A methionine sits near the start of a short helix on our target, an ADF-H domain-containing protein from Ectocarpus. That helix and the loops beside it form the site for an antibody Fv.

Target sequence: MQVGEAKALHTTKRSSGIDVSDASLAEAWASIRTDGEPQTNWCAFTYAEGSNSVIKLLGSGIGGVSELCSTLLDSMVAFCGVRVGDDKGSARFHRILFVGEEVGGMKKGRAALAKNAVFAVFEGASGGDHDFSSVEDLSVASVFQ

Starting antibody: VH: EVQLVESGGGLVQPGGSLRLSCAASEFNDEDSLMSWVRQAPGKGLEWVSVIVPGGGIYYADSVKGRFTISRDNSKNTLYLQMNSLRAEDTGVYYCARHTFDPFDYWGQGTLVTVSS VL: DIQMTQSPSSLSASVGDRVTITCQASQDADNEVNWYQQKPGKAPKLLIFDARSLSTGVPSRFSASGSGTDFTFTISSLQPEDIATYYCHQDYGDAQTFGQGTRLEIK

Here is the predicted structure of the unmutated complex.
């Protein structure tokens, strides 16, 4: 049976074979979804060492996409969630698949297969899904301003 | 349980063409990566090509420009179109599937013989 | 392309022996090296992925280690059913490559 289950609380490994059960994933996203001061506004997930299927928290913070970019390398795969506020008091929530341009073809393919299961952790992504392959391109992307 | 069955091998003259097929019992483009790996008689394994989700395609240098990998998800089938065949292309051709789960699935292979 | 140089090319050992096979990558392969077993007349079988992780159902007597350029595969106590050829494999680069193989026989 299927699925990367969208709900992060009590989430266990699902039919896709991707394991997002680490509580830190859902907790990081919950911090971003919840209004707070200081406002957590990015998180990034990646593969646990020695695994093609277990996902762990790479980092989170309050420094926005600029800080997210400082944690990424063009040799990495990362699944990122980002909060961007607007002047009207609304927030938009974006999901980013980062597959660095130095990543080999098999790992790129695995990332594409994992995307939906991992993105299910990022509930309520009103800003949509985005793909990037270089830190430089991500750092200047206008959609996150 | 995934089963992979290759077909389309046979005897062909140098310069000829063959199309290999790999039928899968389950086939989901989002859940697997598909490769061709070959083995010349009495020799080691040689990777040939992989097709990944999203349409990424990679080839060994020895086959670039001559071989084309493709997949048809509606038929659960992976293909390898082999053109301009050479004697050194002789071998057993395996279809292999890689998933997120560390399980790795291989077919039993189909023999291609390139000989005049 | 990353070349994988596997050693030794053949090996004969007794049941219960510890067997070690090595593989050297021509360039950094990080931890993206896998190990396969192939018995005569059969398709290869994955034993170890990503340098050290055991594939499901593989006996614990099989293990592996390494990163970067130097990789080692070990059978801690050789069994009769381990007669096979063993291959290392890298999938770090766009082009994948296998080592030349190690043919293992039991005395």

The structures and binding effects below may look plausible, but all are computed and none is measured. H: and L: mark the heavy and light chains, each numbered sequentially, and residues without a prefix belong to the target.

In the starting model, that methionine, Met106, is surrounded by H:Leu33, H:Val50, H:His98, L:Asp91 and L:Gln96. Each candidate is built on the best design so far and compared with it.

## Candidate 1

For binding to the target, is H:L33A/H:V50R/H:F100G an upgrade or a downgrade?

Prediction: A large downgrade.

H:Leu33 in CDR-H1 lies along the helix at Met106, Gly109, Arg110 and Leu113. H:Val50 in CDR-H2 meets Met106, and H:Phe100 in CDR-H3 spans Gly17, Ile18, Arg110, Leu113 and Ala114. The variant has no reliable pose. Removing two large hydrophobic side chains while putting a charge beside Met106 probably dismantles the core, though the blame cannot be divided.

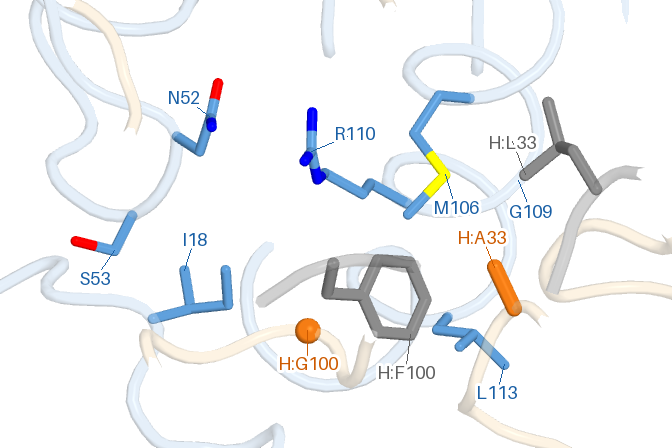
H:F100G and H:L33A near Ile18, Met106, Arg110 and Leu113, with old side chains gray, new ones orange and target residues blue. The close-ups each come from a single predicted structure, whose polar contacts are dashed; the text counts only contacts that most of the models share.

## Candidate 2

Does H:L33M/H:F100L/L:S53D hold on to the target more tightly?

Prediction: Seemingly not; its grip stays similar.

H:Met33 keeps the old helix contacts except Arg110. H:Leu100 leaves the helix for Ser16, Gly17 and Ile18, while L:53 in CDR-L2 makes no lasting contact as either residue. The antibody shifts, and H:Pro53 loses Gly109. Staying hydrophobic at H:33 and H:100 may be what makes this tolerable. We keep the starting design.

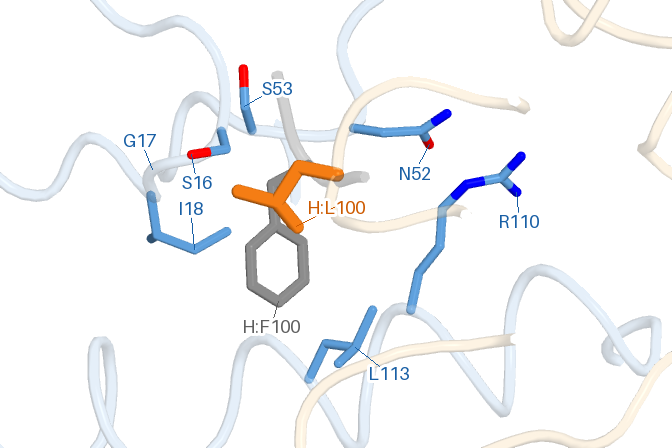
H:F100L with Ser16, Gly17, Ile18, Arg110 and Leu113.

## Candidate 3

Which way does H:E30S move predicted affinity?

Prediction: Neither way; affinity is likely unchanged.

Neither glutamate nor serine at this CDR-H1 position engages the target steadily, so dropping the charge appears to matter little.

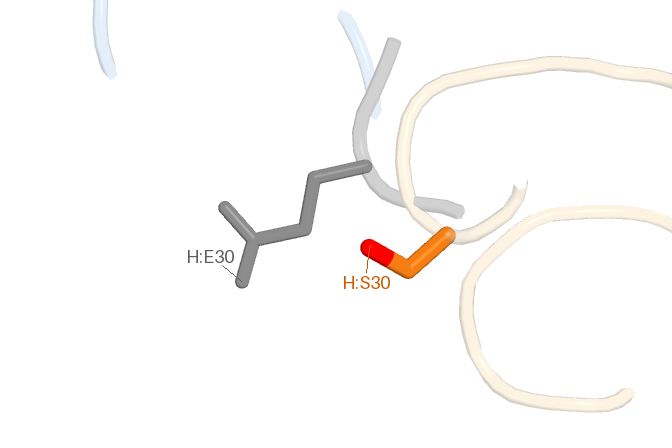
H:E30S, with the old binder laid onto the new pose and no target residue close enough to draw.

## Candidate 4

Is H:D29G/H:H98Y/L:D91R an upgrade or a downgrade?

Prediction: A steep downgrade.

H:Asp29 has no stable contact, but H:His98 and L:Asp91, in the two CDR3 loops, both rest against Met106. L:Asp91 also forms a salt bridge with Arg110. No trustworthy pose emerges for the variant. Reversing that charge is a natural suspect, although a bulkier tyrosine or a more flexible CDR-H1 could contribute.

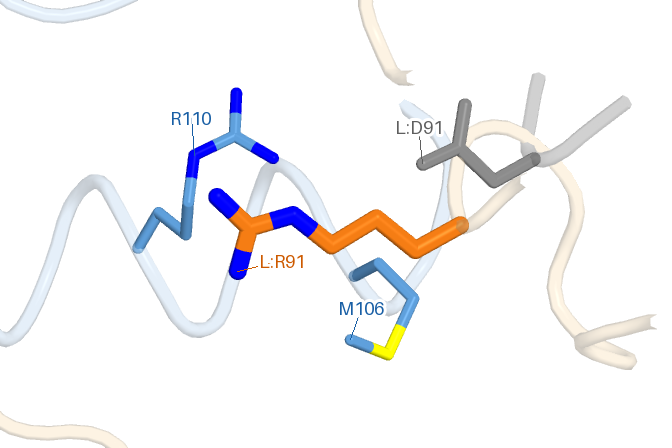
L:D91R beside Met106 and Arg110.

## Candidate 5

Does H:D31F/H:V52I/H:F100L grip the target more tightly?

Prediction: Seemingly yes.

In CDR-H1, H:Asp31 only grazes Leu113, whereas phenylalanine settles against it. In CDR-H2, the longer H:Ile52 keeps Gly109 and reaches Lys108. With the pose adjusted, H:Leu100 trades Gly17 for Ser16 and retains Ile18, Arg110, Leu113 and Ala114.

Fuller hydrophobic coverage of the helix is a plausible explanation, but no single substitution can claim the gain. All three carry forward in the new best design so far.

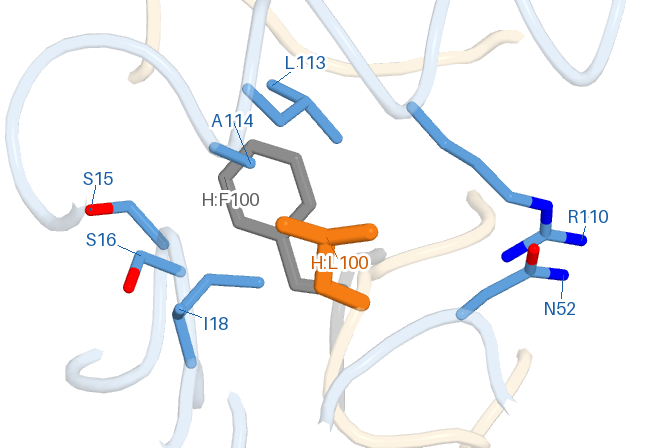
H:F100L near Ser16, Ile18, Arg110, Leu113 and Ala114, with the old binder laid onto the new pose.

## Candidate 6

In which direction does H:D101R shift predicted affinity?

Prediction: Neither; it likely stays about the same.

H:Asp101 in CDR-H3 just brushes Arg14, Ser16 and Gly17. Arginine finds no steady partner, and the pose moves. Tolerance of a charge reversal suggests that the aspartate supplies no important attraction here. We leave it in place.

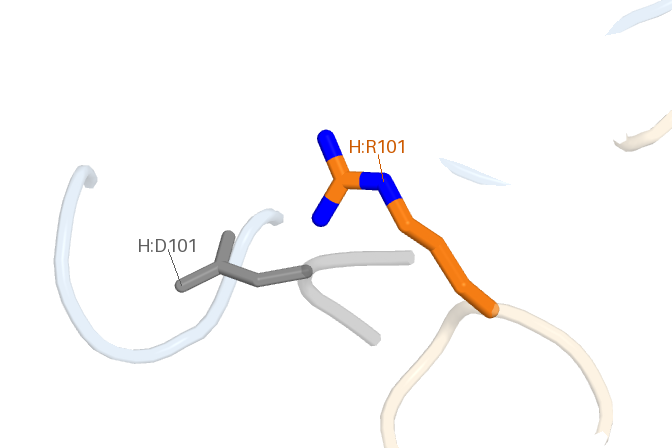
H:D101R, with the old binder laid onto the new pose and no target residue near enough to show.

## Candidate 7

Is H:E26W an upgrade or a downgrade for binding?

Prediction: Neither; a sideways move.

Tryptophan offers a broad aromatic surface, but like the glutamate it replaces in CDR-H1, it makes no persistent target contact. The extra bulk apparently goes unused, and is not kept.

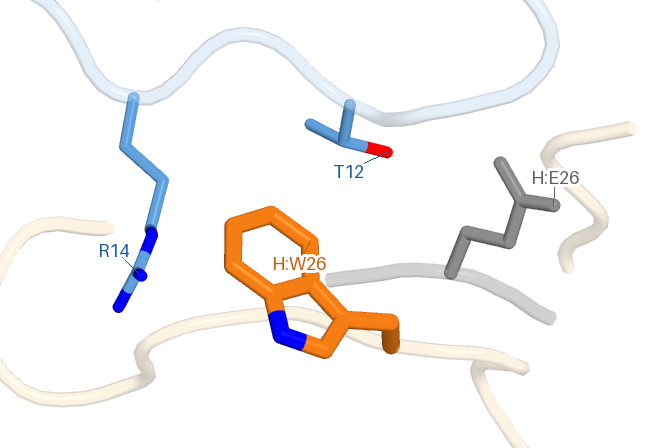
H:E26W with Thr12 and Arg14.

## Candidate 8

Does H:D101K hold the target more tightly?

Prediction: Seemingly not; the grip is much the same.

Like arginine, lysine gives up the faint contacts with Arg14, Ser16 and Gly17. In the shifted pose, H:Val50 meets Met106 and L:Asp50 rests against Asn52, without an overall benefit. The aspartate stays.

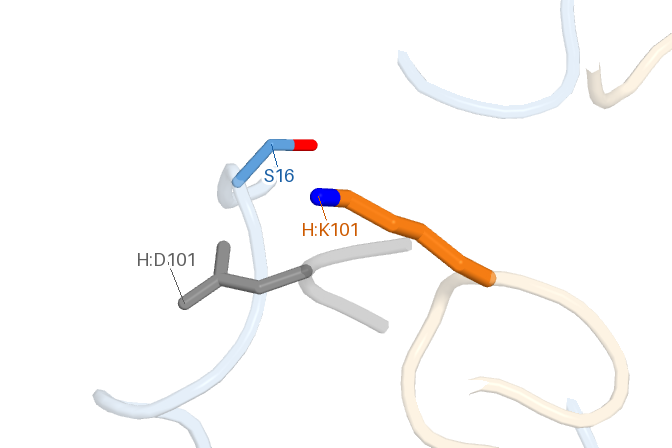
H:D101K near Ser16, with the old binder laid onto the new pose.

## Candidate 9

Which way does H:P53Q push predicted affinity?

Prediction: Downward; affinity likely drops.

H:Pro53 in CDR-H2 fits against Gly109, Ala112 and Leu113, and glutamine holds none of them. The antibody moves, gaining hydrogen bonds from L:Asn31 to the Gly50 backbone and from the L:Asp91 backbone to Arg110. However, H:Leu100 loses Ala114, L:Asp91 loses Met106, and L:Asp50 loses its hydrogen bond to Asn52.

A compact, rigid ring probably suits this nonpolar stretch of helix better than a flexible polar chain. We keep the proline.

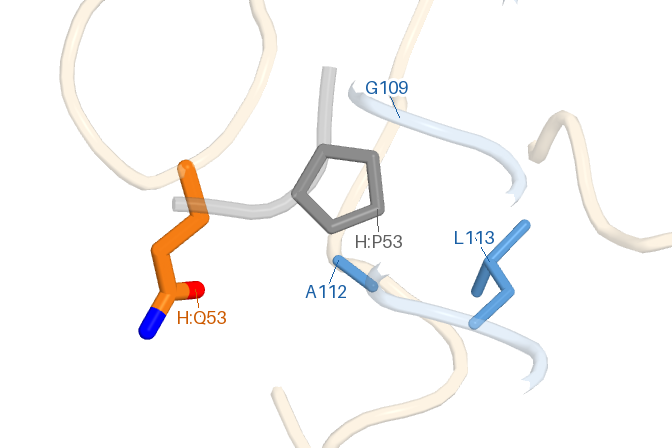
H:P53Q beside Gly109, Ala112 and Leu113.

## Candidate 10

For binding, is L:S55Y an upgrade or a downgrade?

Prediction: A downgrade.

Neither residue at this CDR-L2 position contacts the target consistently, yet the pose changes and H:Leu100 loses Arg110. The effect seems indirect, and the local contacts do not explain it.

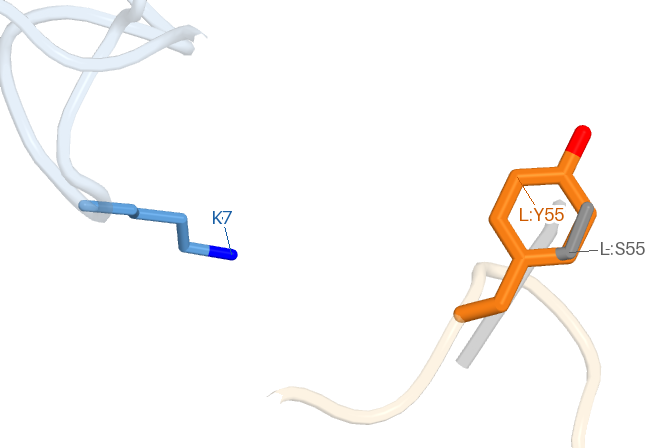
L:S55Y with Lys7.

## Candidate 11

Does H:L33E/H:I52V/H:D101G hold on more tightly?

Prediction: Seemingly not; its grip loosens sharply.

Beforehand, H:Leu33 covers Met106, Gly109 and Leu113, H:Ile52 covers Lys108 and Gly109, and H:Asp101 skims the Arg14 loop. Afterward, the model cannot place the antibody with confidence. Valine merely restores the starting residue, so burying a glutamate against the helix looks the likelier problem. A glycine that loosens CDR-H3 could also play a part.

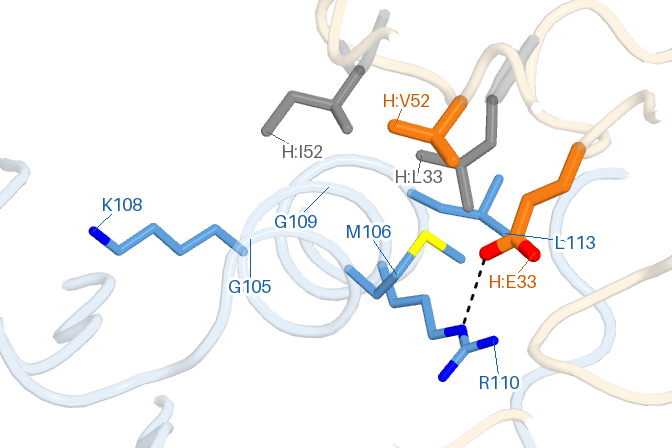
H:L33E and H:I52V near Met106, Lys108, Gly109 and Leu113.

## Candidate 12

In which direction does H:F103Y move predicted affinity?

Prediction: Upward; affinity likely rises.

H:Phe103 in CDR-H3 has no steady target contact. Tyrosine adds just a hydroxyl, and now both lies against Arg110 and hydrogen-bonds to it. Elsewhere, L:Glu32 gains a salt bridge with Lys107, and L:Asp50 settles against Asn52. A polar tip that can engage Arg110 seems useful, and this becomes the best design so far.

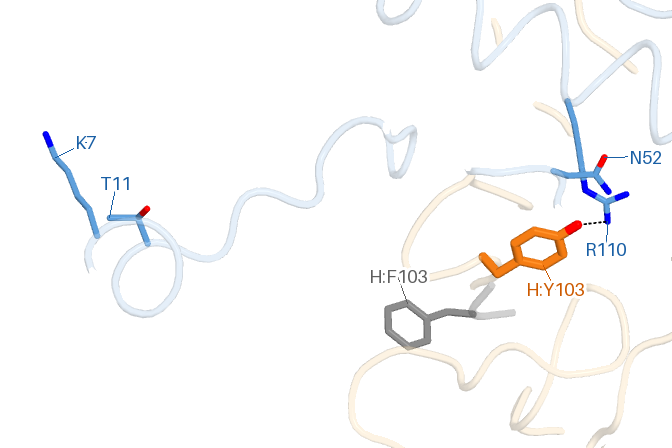
H:F103Y with Asn52 and Arg110.

## Candidate 13

Is L:N31D an upgrade or a downgrade?

Prediction: A large downgrade.

L:Asn31 in CDR-L1 rests on Gly50, and aspartate loses that contact. As the pose shifts, L:Tyr92 picks up Gly104, but L:Glu32 loses its hydrogen bond to Asn52, H:Pro53 leaves Gly109 and H:Tyr58 leaves Gly105.

The two side chains are nearly the same shape, which points to chemistry. Another negative charge among the acidic residues of CDR-L1 may unsettle the loop. The asparagine stays.

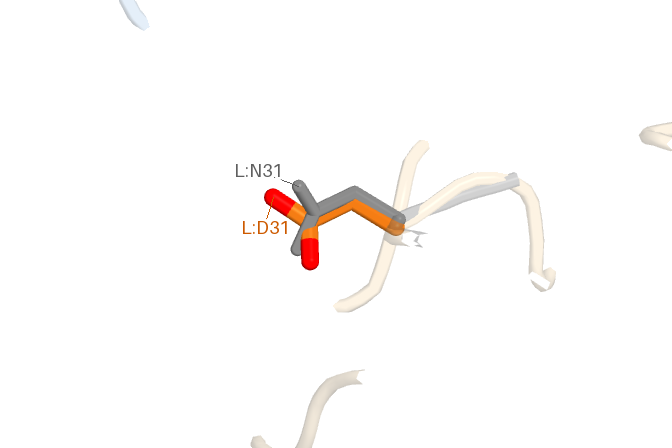
L:N31D, with the old binder laid onto the new pose and no target residue within drawing range.

## Candidate 14

Does H:D101L tighten the hold on the target?

Prediction: Seemingly not; the grip loosens.

H:Asp101 now rests on Gly17, a contact leucine does not keep. H:His98 gains Arg110, but H:Leu100 loses it, and the salt bridge between L:Glu32 and Lys107 disappears. Since arginine and lysine are tolerated, this edge position may prefer a polar side chain, although those two were tried in an earlier design. We retain the aspartate.

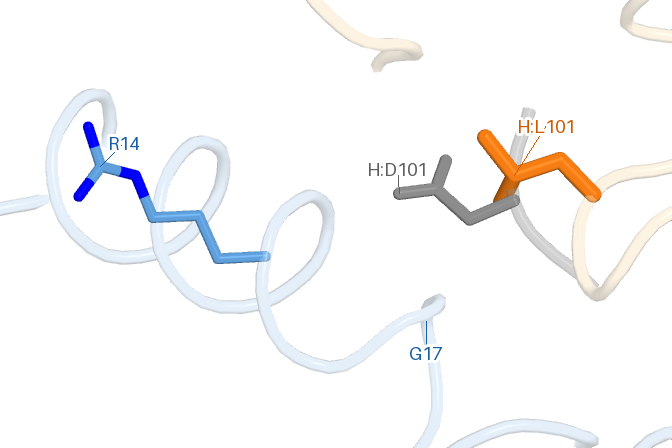
H:D101L near Arg14 and Gly17.

## Candidate 15

Which way does H:Y103R shift predicted affinity?

Prediction: Upward; affinity likely rises.

Arginine still lies against Arg110, but it gives up the tyrosine's hydrogen bond and brings two positive charges close together. H:Leu100 also loses Arg110. Arginines can stack their flat ends, particularly with acidic groups nearby, but these contacts do not really explain the gain. The substitution is kept.

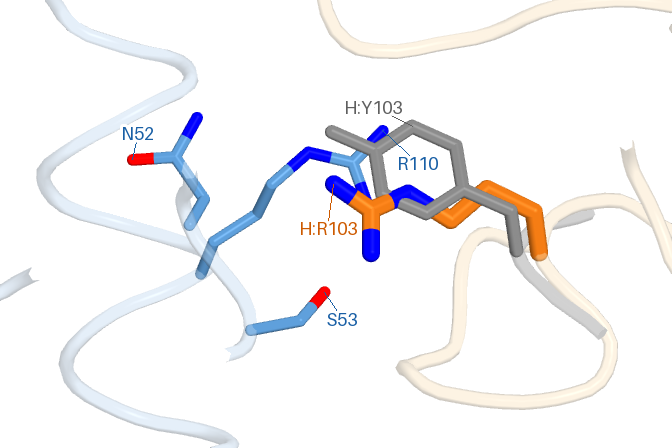
H:Y103R with Asn52, Ser53 and Arg110.

## What the target wants

The best design overall is candidate 15, carrying H:D31F/H:V52I/H:F100L/H:F103R. It has a confidently modelled interface and is predicted to bind far better than the starting antibody.

Final antibody: VH: EVQLVESGGGLVQPGGSLRLSCAASEFNDEFSLMSWVRQAPGKGLEWVSVIIPGGGIYYADSVKGRFTISRDNSKNTLYLQMNSLRAEDTGVYYCARHTLDPRDYWGQGTLVTVSS VL: DIQMTQSPSSLSASVGDRVTITCQASQDADNEVNWYQQKPGKAPKLLIFDARSLSTGVPSRFSASGSGTDFTFTISSLQPEDIATYYCHQDYGDAQTFGQGTRLEIK

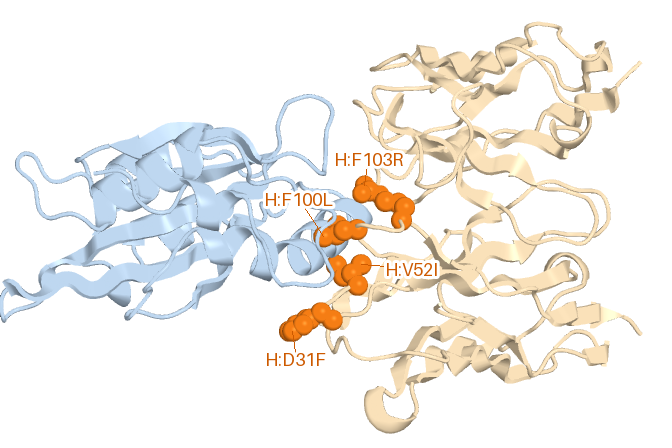
The final complex, with the target pale blue, the binder pale orange and side chains that differ from the start as orange spheres.

The predictions favor hydrophobic coverage of the helix from Met106 to Ala114. That means leucine or perhaps methionine at H:33, proline at H:53, and leucine or phenylalanine at H:100, which also reaches Ile18. H:Ile52 and H:Phe31 arrive as part of a favorable group, though H:Phe31 is not among the final model's steady contacts. H:His98 and L:Asp91 flank Met106, and H:Tyr58 covers Gly105.

Around this core, the predictions favor polar partners. At H:103, tyrosine and especially arginine reach Arg110 and fare better than phenylalanine. L:Glu32 pairs with Lys107 and joins L:Asp50 in hydrogen-bonding to Asn52, L:Asp94 bonds to the Gly105 backbone, and a neutral L:Asn31 rests on Gly50.

They argue against glutamine at H:53, aspartate at L:31, leucine at H:101 and tyrosine at L:55. Shrinking the hydrophobic core, adding charge to it or reversing the charge at L:91 also looks risky, though that evidence comes only from combined substitutions. The changes tried at H:26 and H:30, which lack steady target contacts, offer no predicted gain.